Designing a minibinder against the molybdopterin synthase catalytic subunit

This site on the bacterial molybdopterin synthase catalytic subunit places aromatic and aliphatic side chains beside charged groups and exposed backbone. A binder must cover the nonpolar surface while compensating any polar group that it takes away from water. All structures and binding effects described here are computed rather than measured, and may be mistaken.

Target sequence: MKSDQAAAKPKKKNLIDGPITAAKMATLVEKHQPKTGIGAHSLFMGQVRADEVDGVKVTSITYSAYNALAEKTILEIREEAFVKFDLSCLHVYHSVGEVKVGEMSLLVMVSSAHRAPCFPSLEWIVEACKERLPIWKQENLEDGSHRWIGDKPAF

Starting binder, 91 residues: SDEYSAERAAEFQGMNPAEVFQKVFDDAVAEADEASKGMGKKAARKERKKVYRKRRKKRIKFFVKNLDKYAGALSEEFLERLFKVGERAAQ

A model of the two together, with the target as the first chain:
């Protein structure tokens, strides 16, 4: 039975088509309630801002990813985080495709028995994603134009 | 000849930066695969690392020089980080 599944590969586990919803975040938090060894969670939510480019406002960002490499890199970041910090759980989700202004494009949740590792680990993980994920963003502007952003700023 | 010449750059027409990076990186993996063909696991890993290191700077410079329509998306520093991460993950 289990060997039959070895031929199928999951498409995306950490990359989410479209915006990450508040309902997904709420469900994720509720899922951890039975894990009674956890005493702390920390969460980071990256939201799309209505920045201006030459007087024209951003209306959405389209994220493009090298999906296979992004998934592998998130797993590597996860493994490193568990070595560096005393964590119970770690979840990373990043959007691909279009995310409108005000919507969420990144969700990171870290859980640990006590609060001390929860703070520094969250910062470390978010920065590692920014520095290492093969994800590019195209800002779509209200006049119908667009531009690509090379370096990924803080989400 | 330079595998990333101006004529080769035309093959990237219509691609976004992620697609261009993927194509260039997949080419690097294919080159590493060919160079390490028939080797044992440890020897293959060593040979792949050597191939990646040898060509990385040329690939980055080709990106920056020939794909400037993505200005700001293709900094050498960012591309170097991504190639190193990908090469490590591919081993």
């Amino acid at each position: 039975m289990k060997s039959d599944q070895a031929a199928a590969k999951p498409k995306k586990k950490n990359l989410i088509d479209g915006p990450i919803t508040a309902a997904k975040m709420a469900t994720l938090v509720e899922k951890h309630q039975p894990k009674t060894g956890i005493g702390a969670h920390s969460l980071f939510m990256g939201q799309v801002r209505a920045d201006e480019v030459d007087g024209v406002k951003v209306t959405s960002i389209t994220y493009s990813a090298y999906n296979a490499l992004a998934e592998k890199t998130i797993l590597e970041i996860r493994e490193e985080a568990f070595v560096k910090f005393d964590l119970s759980c770690l979840h990373v989700y990043h959007s691909v495709g279009e995310v409108k202004v005000g919507e969420m494009s990144l969700l990171v949740m870290v859980s640990s028995a006590h609060r001390a590792p929860c703070f520094p680990s969250l910062e470390w993980i978010v920065e590692a994603c920014k520095e290492r994920l093969p994800i590019w963003k195209q800002e779509n502007l209200e006049d119908g134009s667009h531009r690509w952003i090379g370096d990924k700023p803080a989400f | 000849s330079d595998e990333y010449s101006a004529e080769r750059a035309a093959e990237f027409q219509g691609m976004n930066p992620a697609e261009v990076f993927q194509k260039v990186f997949d080419d690097a993996v294919a080159e590493a695969d060919e160079a390490s063909k028939g080797m044992g696991k440890k020897a293959a890993r060593k040979e792949r690392k050597k191939v990646y290191r040898k060509r990385r700077k040329k690939r980055i410079k080709f990106f920056v020089k020939n794909l400037d329509k993505y200005a700001g998306a293709l900094s050498e520093e960012f591309l170097e980080r991504l190639f190193k991460v990908g090469e490590r993950a591919a081993q």

The binder presents helices 2 and 4 and nearby loops to a surface that includes target Tyr66, Leu69, Pro134, Trp136 and Trp148. Each candidate is made from, and compared with, the parent, meaning the best design so far.

1. The candidate p.Tyr70Arg/p.Arg88Met replaces a loop tyrosine resting on target Trp148 and a helix 4 arginine near the like charge of target Arg132. Predicted binding deteriorates versus the parent. Arg70 only grazes Trp148 and Met88 finds no steady partner, so lost aromatic packing may outweigh any relief of repulsion.

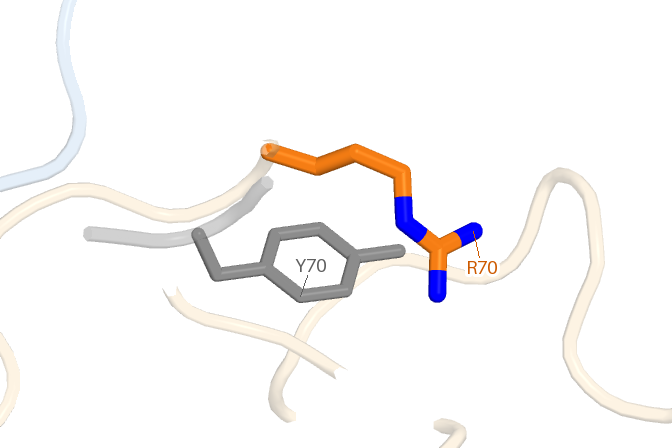
The p.Tyr70Arg site, old binder laid onto the new pose, with the old side chain gray and the new orange; target residues, blue elsewhere, are too distant to draw. In every panel, a dashed line is a polar contact in that particular model; the description keeps to bonds found in a majority of the models.

2. In p.Phe21Lys/p.Leu82Phe, the original phenylalanine on helix 2 touches target Tyr66, Leu69 and Trp136, and the leucine on helix 4 touches Arg132, Pro134 and Trp136. The modelled interaction loses much of its strength, and no reliable pose emerges. Burying a charge is a plausible cause, although the larger ring may contribute.

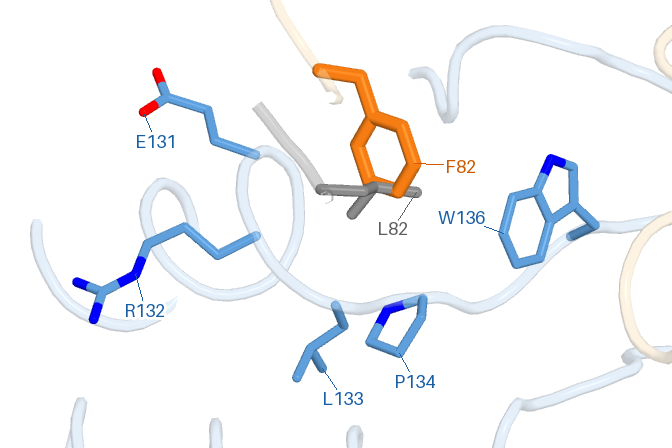
The p.Leu82Phe edit, laid onto the parent's pose, beside target Arg132, Pro134 and Trp136.

3. The edit p.Gly86Thr adds a side chain where helix 4 just brushes target Leu69. This candidate is dropped, being predicted to bind far worse. It cannot be placed with confidence; a branched, partly polar group may fit poorly so near the leucine.

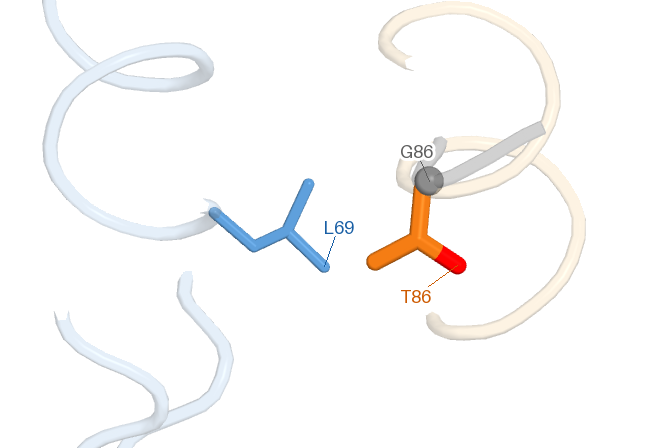
The p.Gly86Thr edit, laid onto the parent's pose, beside target Leu69.

4. The pair p.Asn16Arg/p.Ala18Gln alters a loop asparagine that hydrogen-bonds to target Ser64 and touches Trp148, and a helix 2 alanine lying against Ser64, Ala65 and Trp136. Under these edits, predicted binding is far worse. The pose is uncertain. Glutamine may overfill the alanine's space, but neither edit is tested alone.

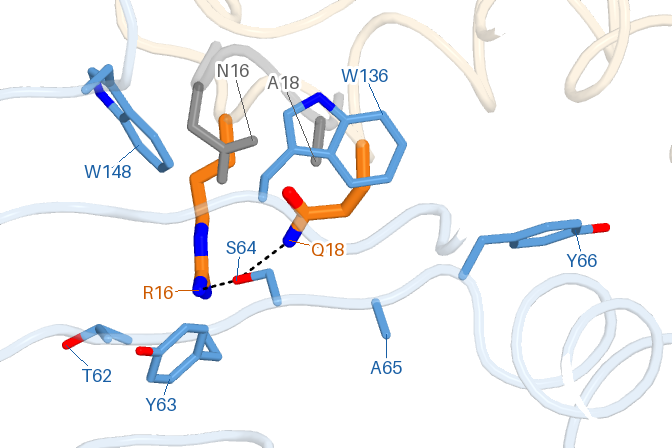
The p.Asn16Arg/p.Ala18Gln edits with target Ser64, Ala65, Trp136 and Trp148.

5. The edit p.Pro17Gly removes a helix 2 ring that sits against target Trp136 and Trp148. If it is applied, binding is expected to fall sharply. No dependable pose results. Glycine probably sacrifices both the nonpolar contact and the backbone rigidity of proline.

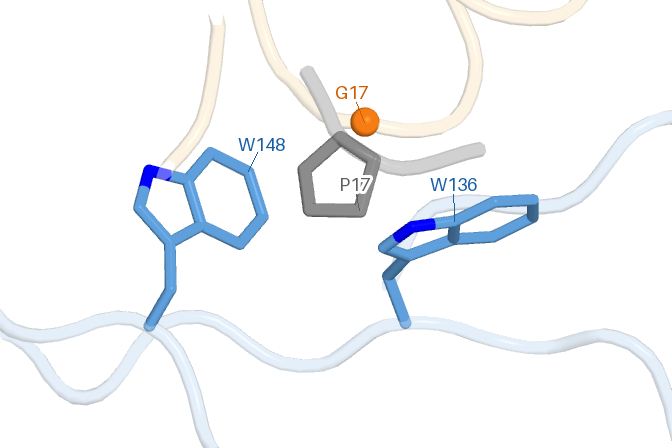
The p.Pro17Gly edit with target Trp136 and Trp148.

6. In p.Gln22Phe, an aromatic ring replaces a helix 2 glutamine lying against target Tyr66. Computed binding deteriorates versus the parent. The ring's contacts cannot be assigned reliably, but a neighboring tyrosine seems insufficient to make this a good place for phenylalanine.

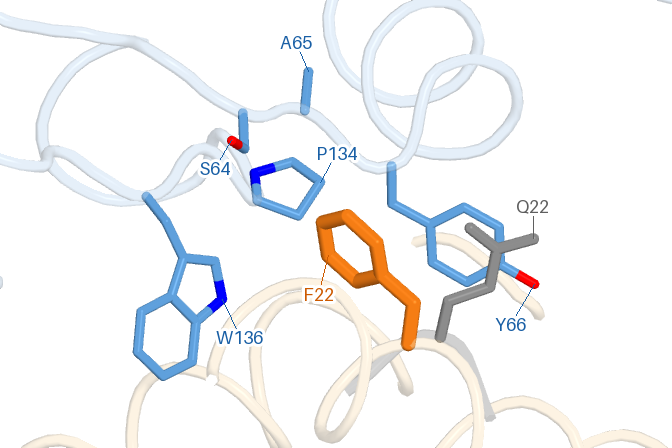
The p.Gln22Phe edit with target Ala65, Tyr66 and Trp136.

7. The edit p.Phe78Arg replaces a helix 4 ring packed against target Trp136 and Lys152. The modelled interaction gains strength, and this candidate becomes the parent. Arg78 hydrogen-bonds to the target backbone at Lys130, Glu131 and Leu133 and touches Glu131 and Asp151. Binder Arg81 trades its bond to the Glu131 backbone for a salt bridge with that residue. A long cationic donor probably suits these carbonyls and acids better than a ring does.

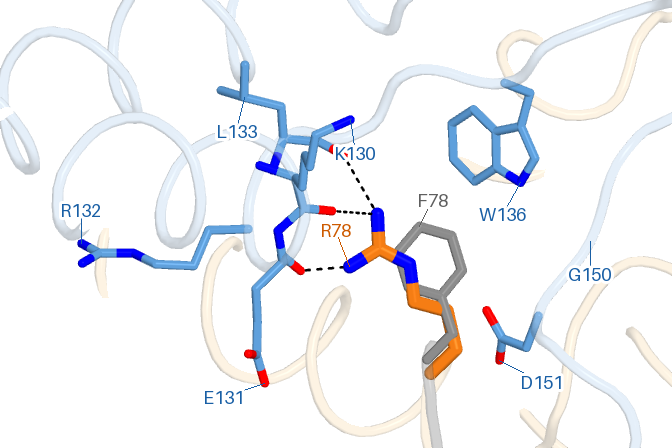
The p.Phe78Arg edit with target Lys130, Glu131, Leu133 and Asp151.

8. The edit p.Arg78Lys exchanges that backbone-binding guanidinium for an amine. The prediction is no real gain or loss, and arginine stays. Lys78 bonds to the backbone of target Ile135 and touches Asp151, while hydrogen bonds elsewhere to target Ser64, Gly150 and Asp151 disappear. Positive charge with reach may matter more than the exact bonding pattern.

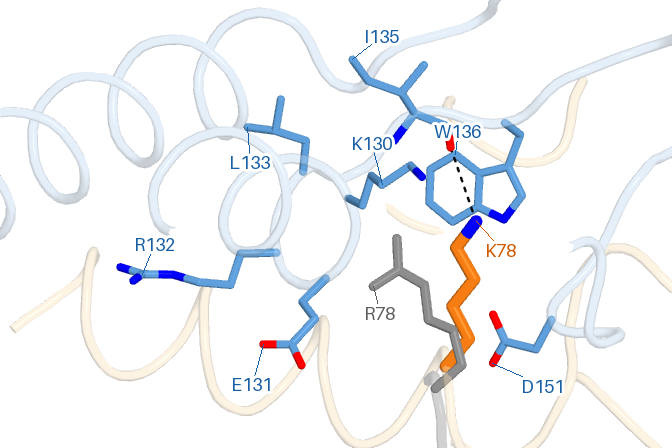
The p.Arg78Lys edit with target Glu131, Ile135 and Asp151.

9. The edit p.Phe21Lys now comes alone, removing a ring that touches target Tyr66 and Trp136 in this parent. Predicted binding is far worse, with no trustworthy pose. Lysine is thus damaging by itself, presumably because its charge is poorly solvated among these rings.

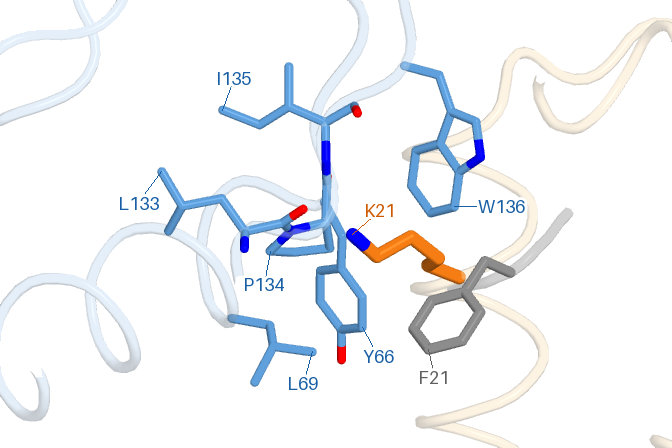
The p.Phe21Lys edit, laid onto the parent's pose, beside target Tyr66, Leu69 and Trp136.

10. The pair p.Pro17Asn/p.Leu82Ile changes the proline against target Trp136 and Trp148 and the leucine against Pro134 and Trp136. With both applied, binding is expected to drop steeply. Asn17 loses Trp148, Ile82 exchanges Trp136 for Arg132, and binder Ala73 loses target Trp148 and Gly150. Poorer coverage of the tryptophans is a likely cause, to which either edit could contribute.

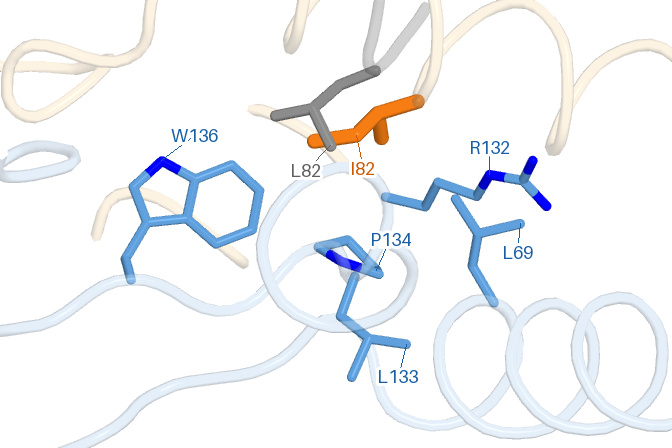
The p.Leu82Ile edit with target Arg132, Pro134 and Trp136.

11. The edit p.Phe21Ile puts an aliphatic group in place of the ring against target Tyr66 and Trp136. Predicted binding deteriorates. Ile21 keeps both partners, and binder Leu82 and Val85 reach target Leu69, but binder Asp26 and Ala73 lose contacts. Hydrophobicity appears to supply only part of what the flat ring offers.

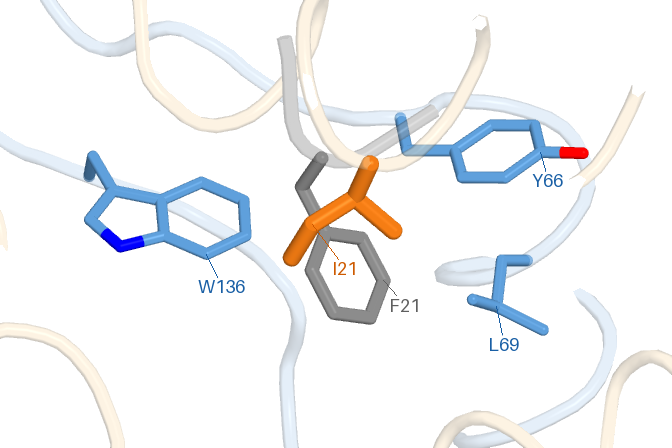
The p.Phe21Ile edit with target Tyr66, Leu69 and Trp136.

12. The edit p.Asp26Val removes a helix 2 carboxylate hydrogen-bonded to target Tyr66. The modelled interaction keeps about the strength of the parent, which is retained. Val26 scarcely reaches the tyrosine, while binder Arg78 gains a bond to the backbone of target Ile135. The original hydrogen bond may be worth little, or its loss may be compensated.

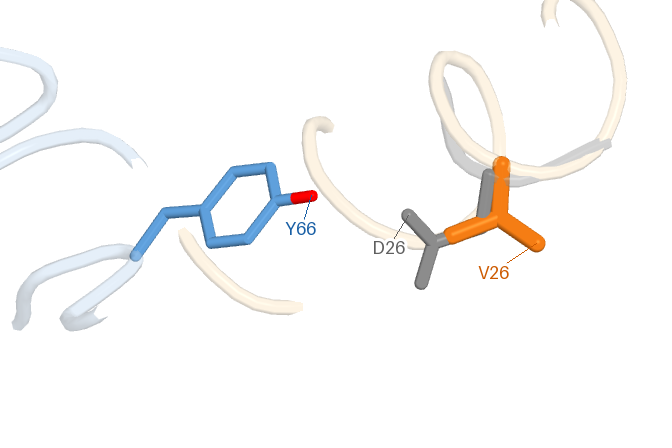
The p.Asp26Val edit with target Tyr66.

13. In p.Gln22Leu, the glutamine against target Tyr66 becomes a nonpolar residue of similar size. The candidate is discarded, with far worse predicted binding. Leu22 still touches Tyr66, and the hydrogen bonds from binder Asp26 to Tyr66 and binder Ala73 to target Gly150 vanish. Candidate 12 loses the same bonds without penalty, so the contacts do not explain this result.

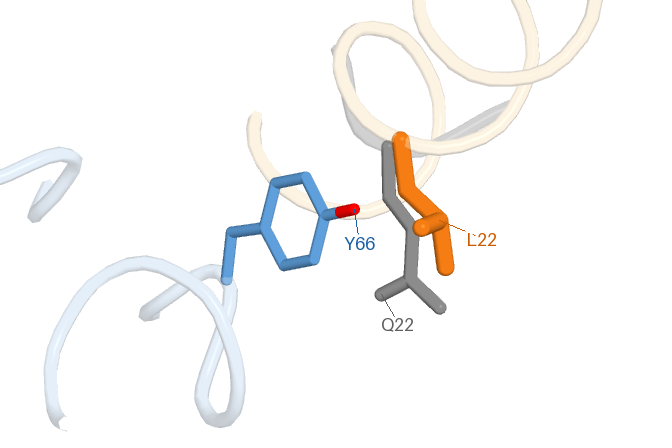
The p.Gln22Leu edit with target Tyr66.

14. The pair p.Ala18Ile/p.Gln22Arg enlarges both the alanine against target Ser64, Ala65 and Trp136 and the glutamine against Tyr66. Under these edits, computed binding is far worse and the pose is unresolved. Crowding at position 18 would agree with candidate 4, but losing Gln22 could suffice.

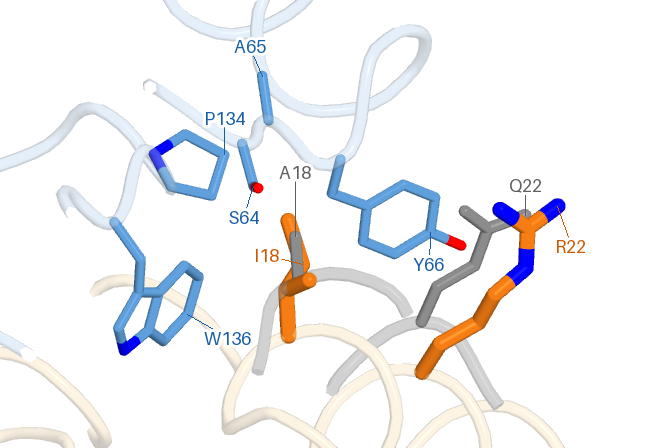
The p.Ala18Ile/p.Gln22Arg edits with target Ser64, Ala65, Tyr66 and Trp136.

15. The pair p.Gly14Lys/p.Leu82Phe alters a loop glycine with no steady target contact and the leucine on target Pro134 and Trp136. If it is applied, binding is expected to go down. Lys14 remains unengaged, while Phe82 adds target Arg132 and Leu133 and binder Ala73 leaves target Trp148. The ring may disturb nearby packing, or the loop may need glycine's flexibility.

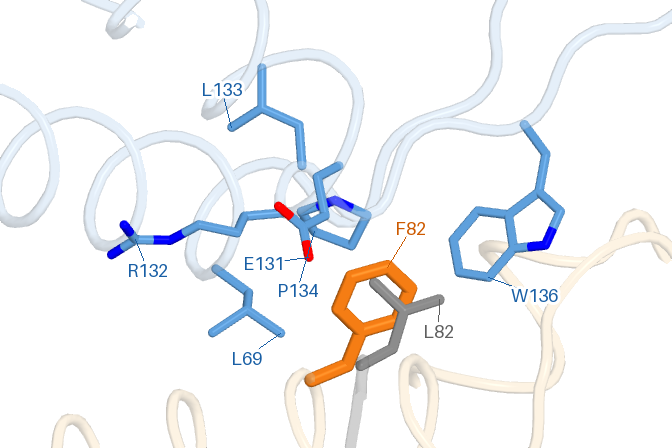
The p.Leu82Phe edit with target Arg132, Leu133, Pro134 and Trp136.

16. The edit p.Gly86Val places a branched hydrocarbon where glycine skims target Leu69. Predicted binding deteriorates versus the parent. Val86 and binder Phe25 now pack against Leu69, but hydrogen bonds to the target backbone at Leu133 and Gly150 are lost. As with threonine, added bulk may hinder the close approach of helix 4.

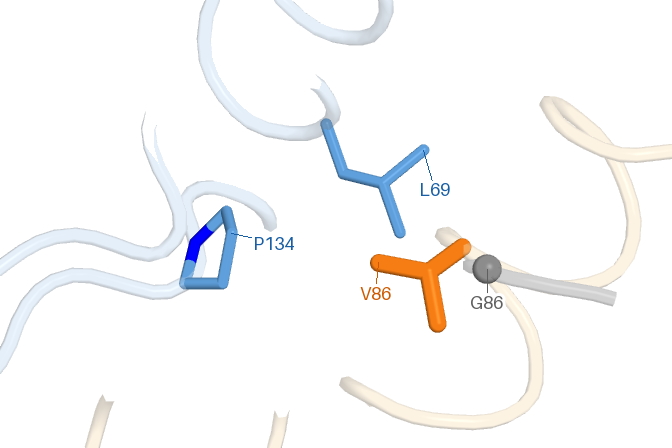
The p.Gly86Val edit with target Leu69 and Pro134.

17. The edit p.Ala89Val enlarges a helix 4 alanine that touches target Lys72. The modelled interaction gains strength, and the edit is carried forward. Val89 spans target Leu69, Lys72 and Glu76; binder Phe21 and Phe25 also gain Leu69, and Phe21 reaches Pro134. Valine probably fills spare room against the target helix.

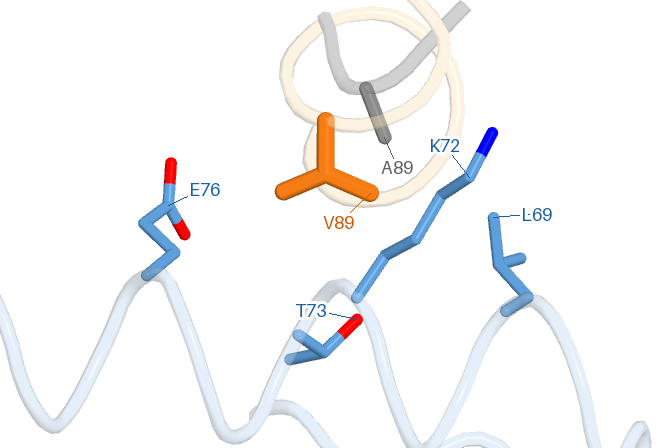
The p.Ala89Val edit with target Leu69, Lys72, Thr73 and Glu76.

18. The pair p.Glu31Lys/p.Phe63Ile changes residues in helices 2 and 3, neither in steady contact with the target. The candidate is kept, being predicted to bind better. Neither new side chain engages the target, and binder Leu82 loses target Arg132, so the contacts offer no explanation. An effect on the binder's own packing or charge is possible.

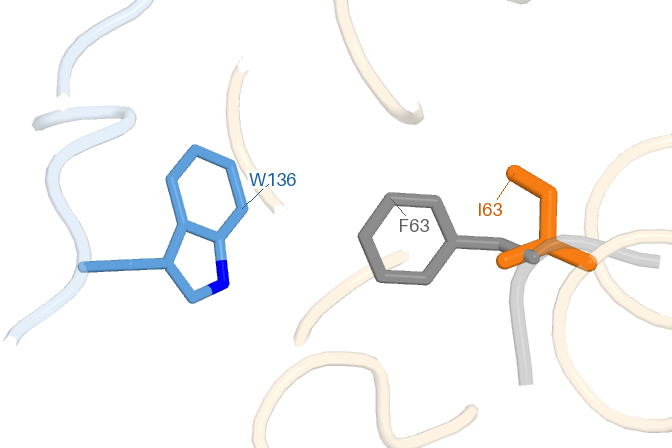
The p.Phe63Ile edit with target Trp136.

The best design is candidate 18, which carries p.Glu31Lys/p.Phe63Ile/p.Phe78Arg/p.Ala89Val. It is predicted to bind far better than the starting binder, with a confidently modelled interface.

Final sequence: SDEYSAERAAEFQGMNPAEVFQKVFDDAVAKADEASKGMGKKAARKERKKVYRKRRKKRIKFIVKNLDKYAGALSEERLERLFKVGERVAQ

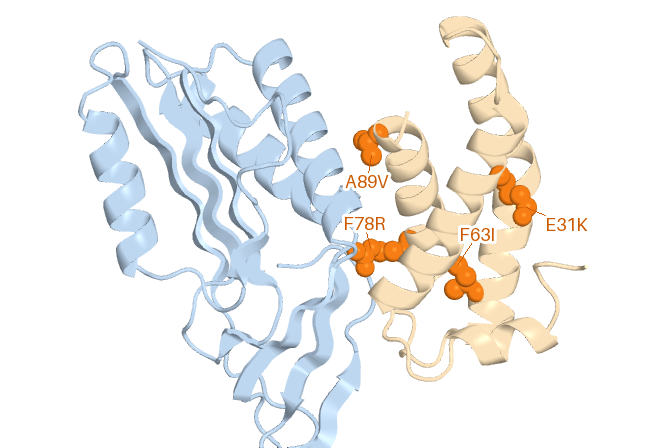
The whole final complex, with the target pale blue, the binder pale orange and side chains that differ from the start as orange spheres.

The predictions favor a closely fitted nonpolar center. Binder Pro17 covers target Trp136 and Trp148, and an aromatic Phe21 meets Tyr66, Leu69, Pro134 and Trp136. A small Ala18 and a leucine at binder position 82 also seem preferred, although they are changed only in paired edits. Binder Gln22 outperforms the replacements tried beside target Tyr66, whereas Asp26 can give way to valine.

Around this center, the predictions favor arginine or lysine at binder position 78, donating hydrogen bonds to the target backbone, and valine at 89 against target Leu69, Lys72 and Glu76. Binder Lys31 and Ile63 are supported only as a pair. The changes to avoid are lysine or isoleucine at 21, loss of proline at 17, hydrophobic replacements at 22 and branched side chains in place of Gly86, even where they add contacts.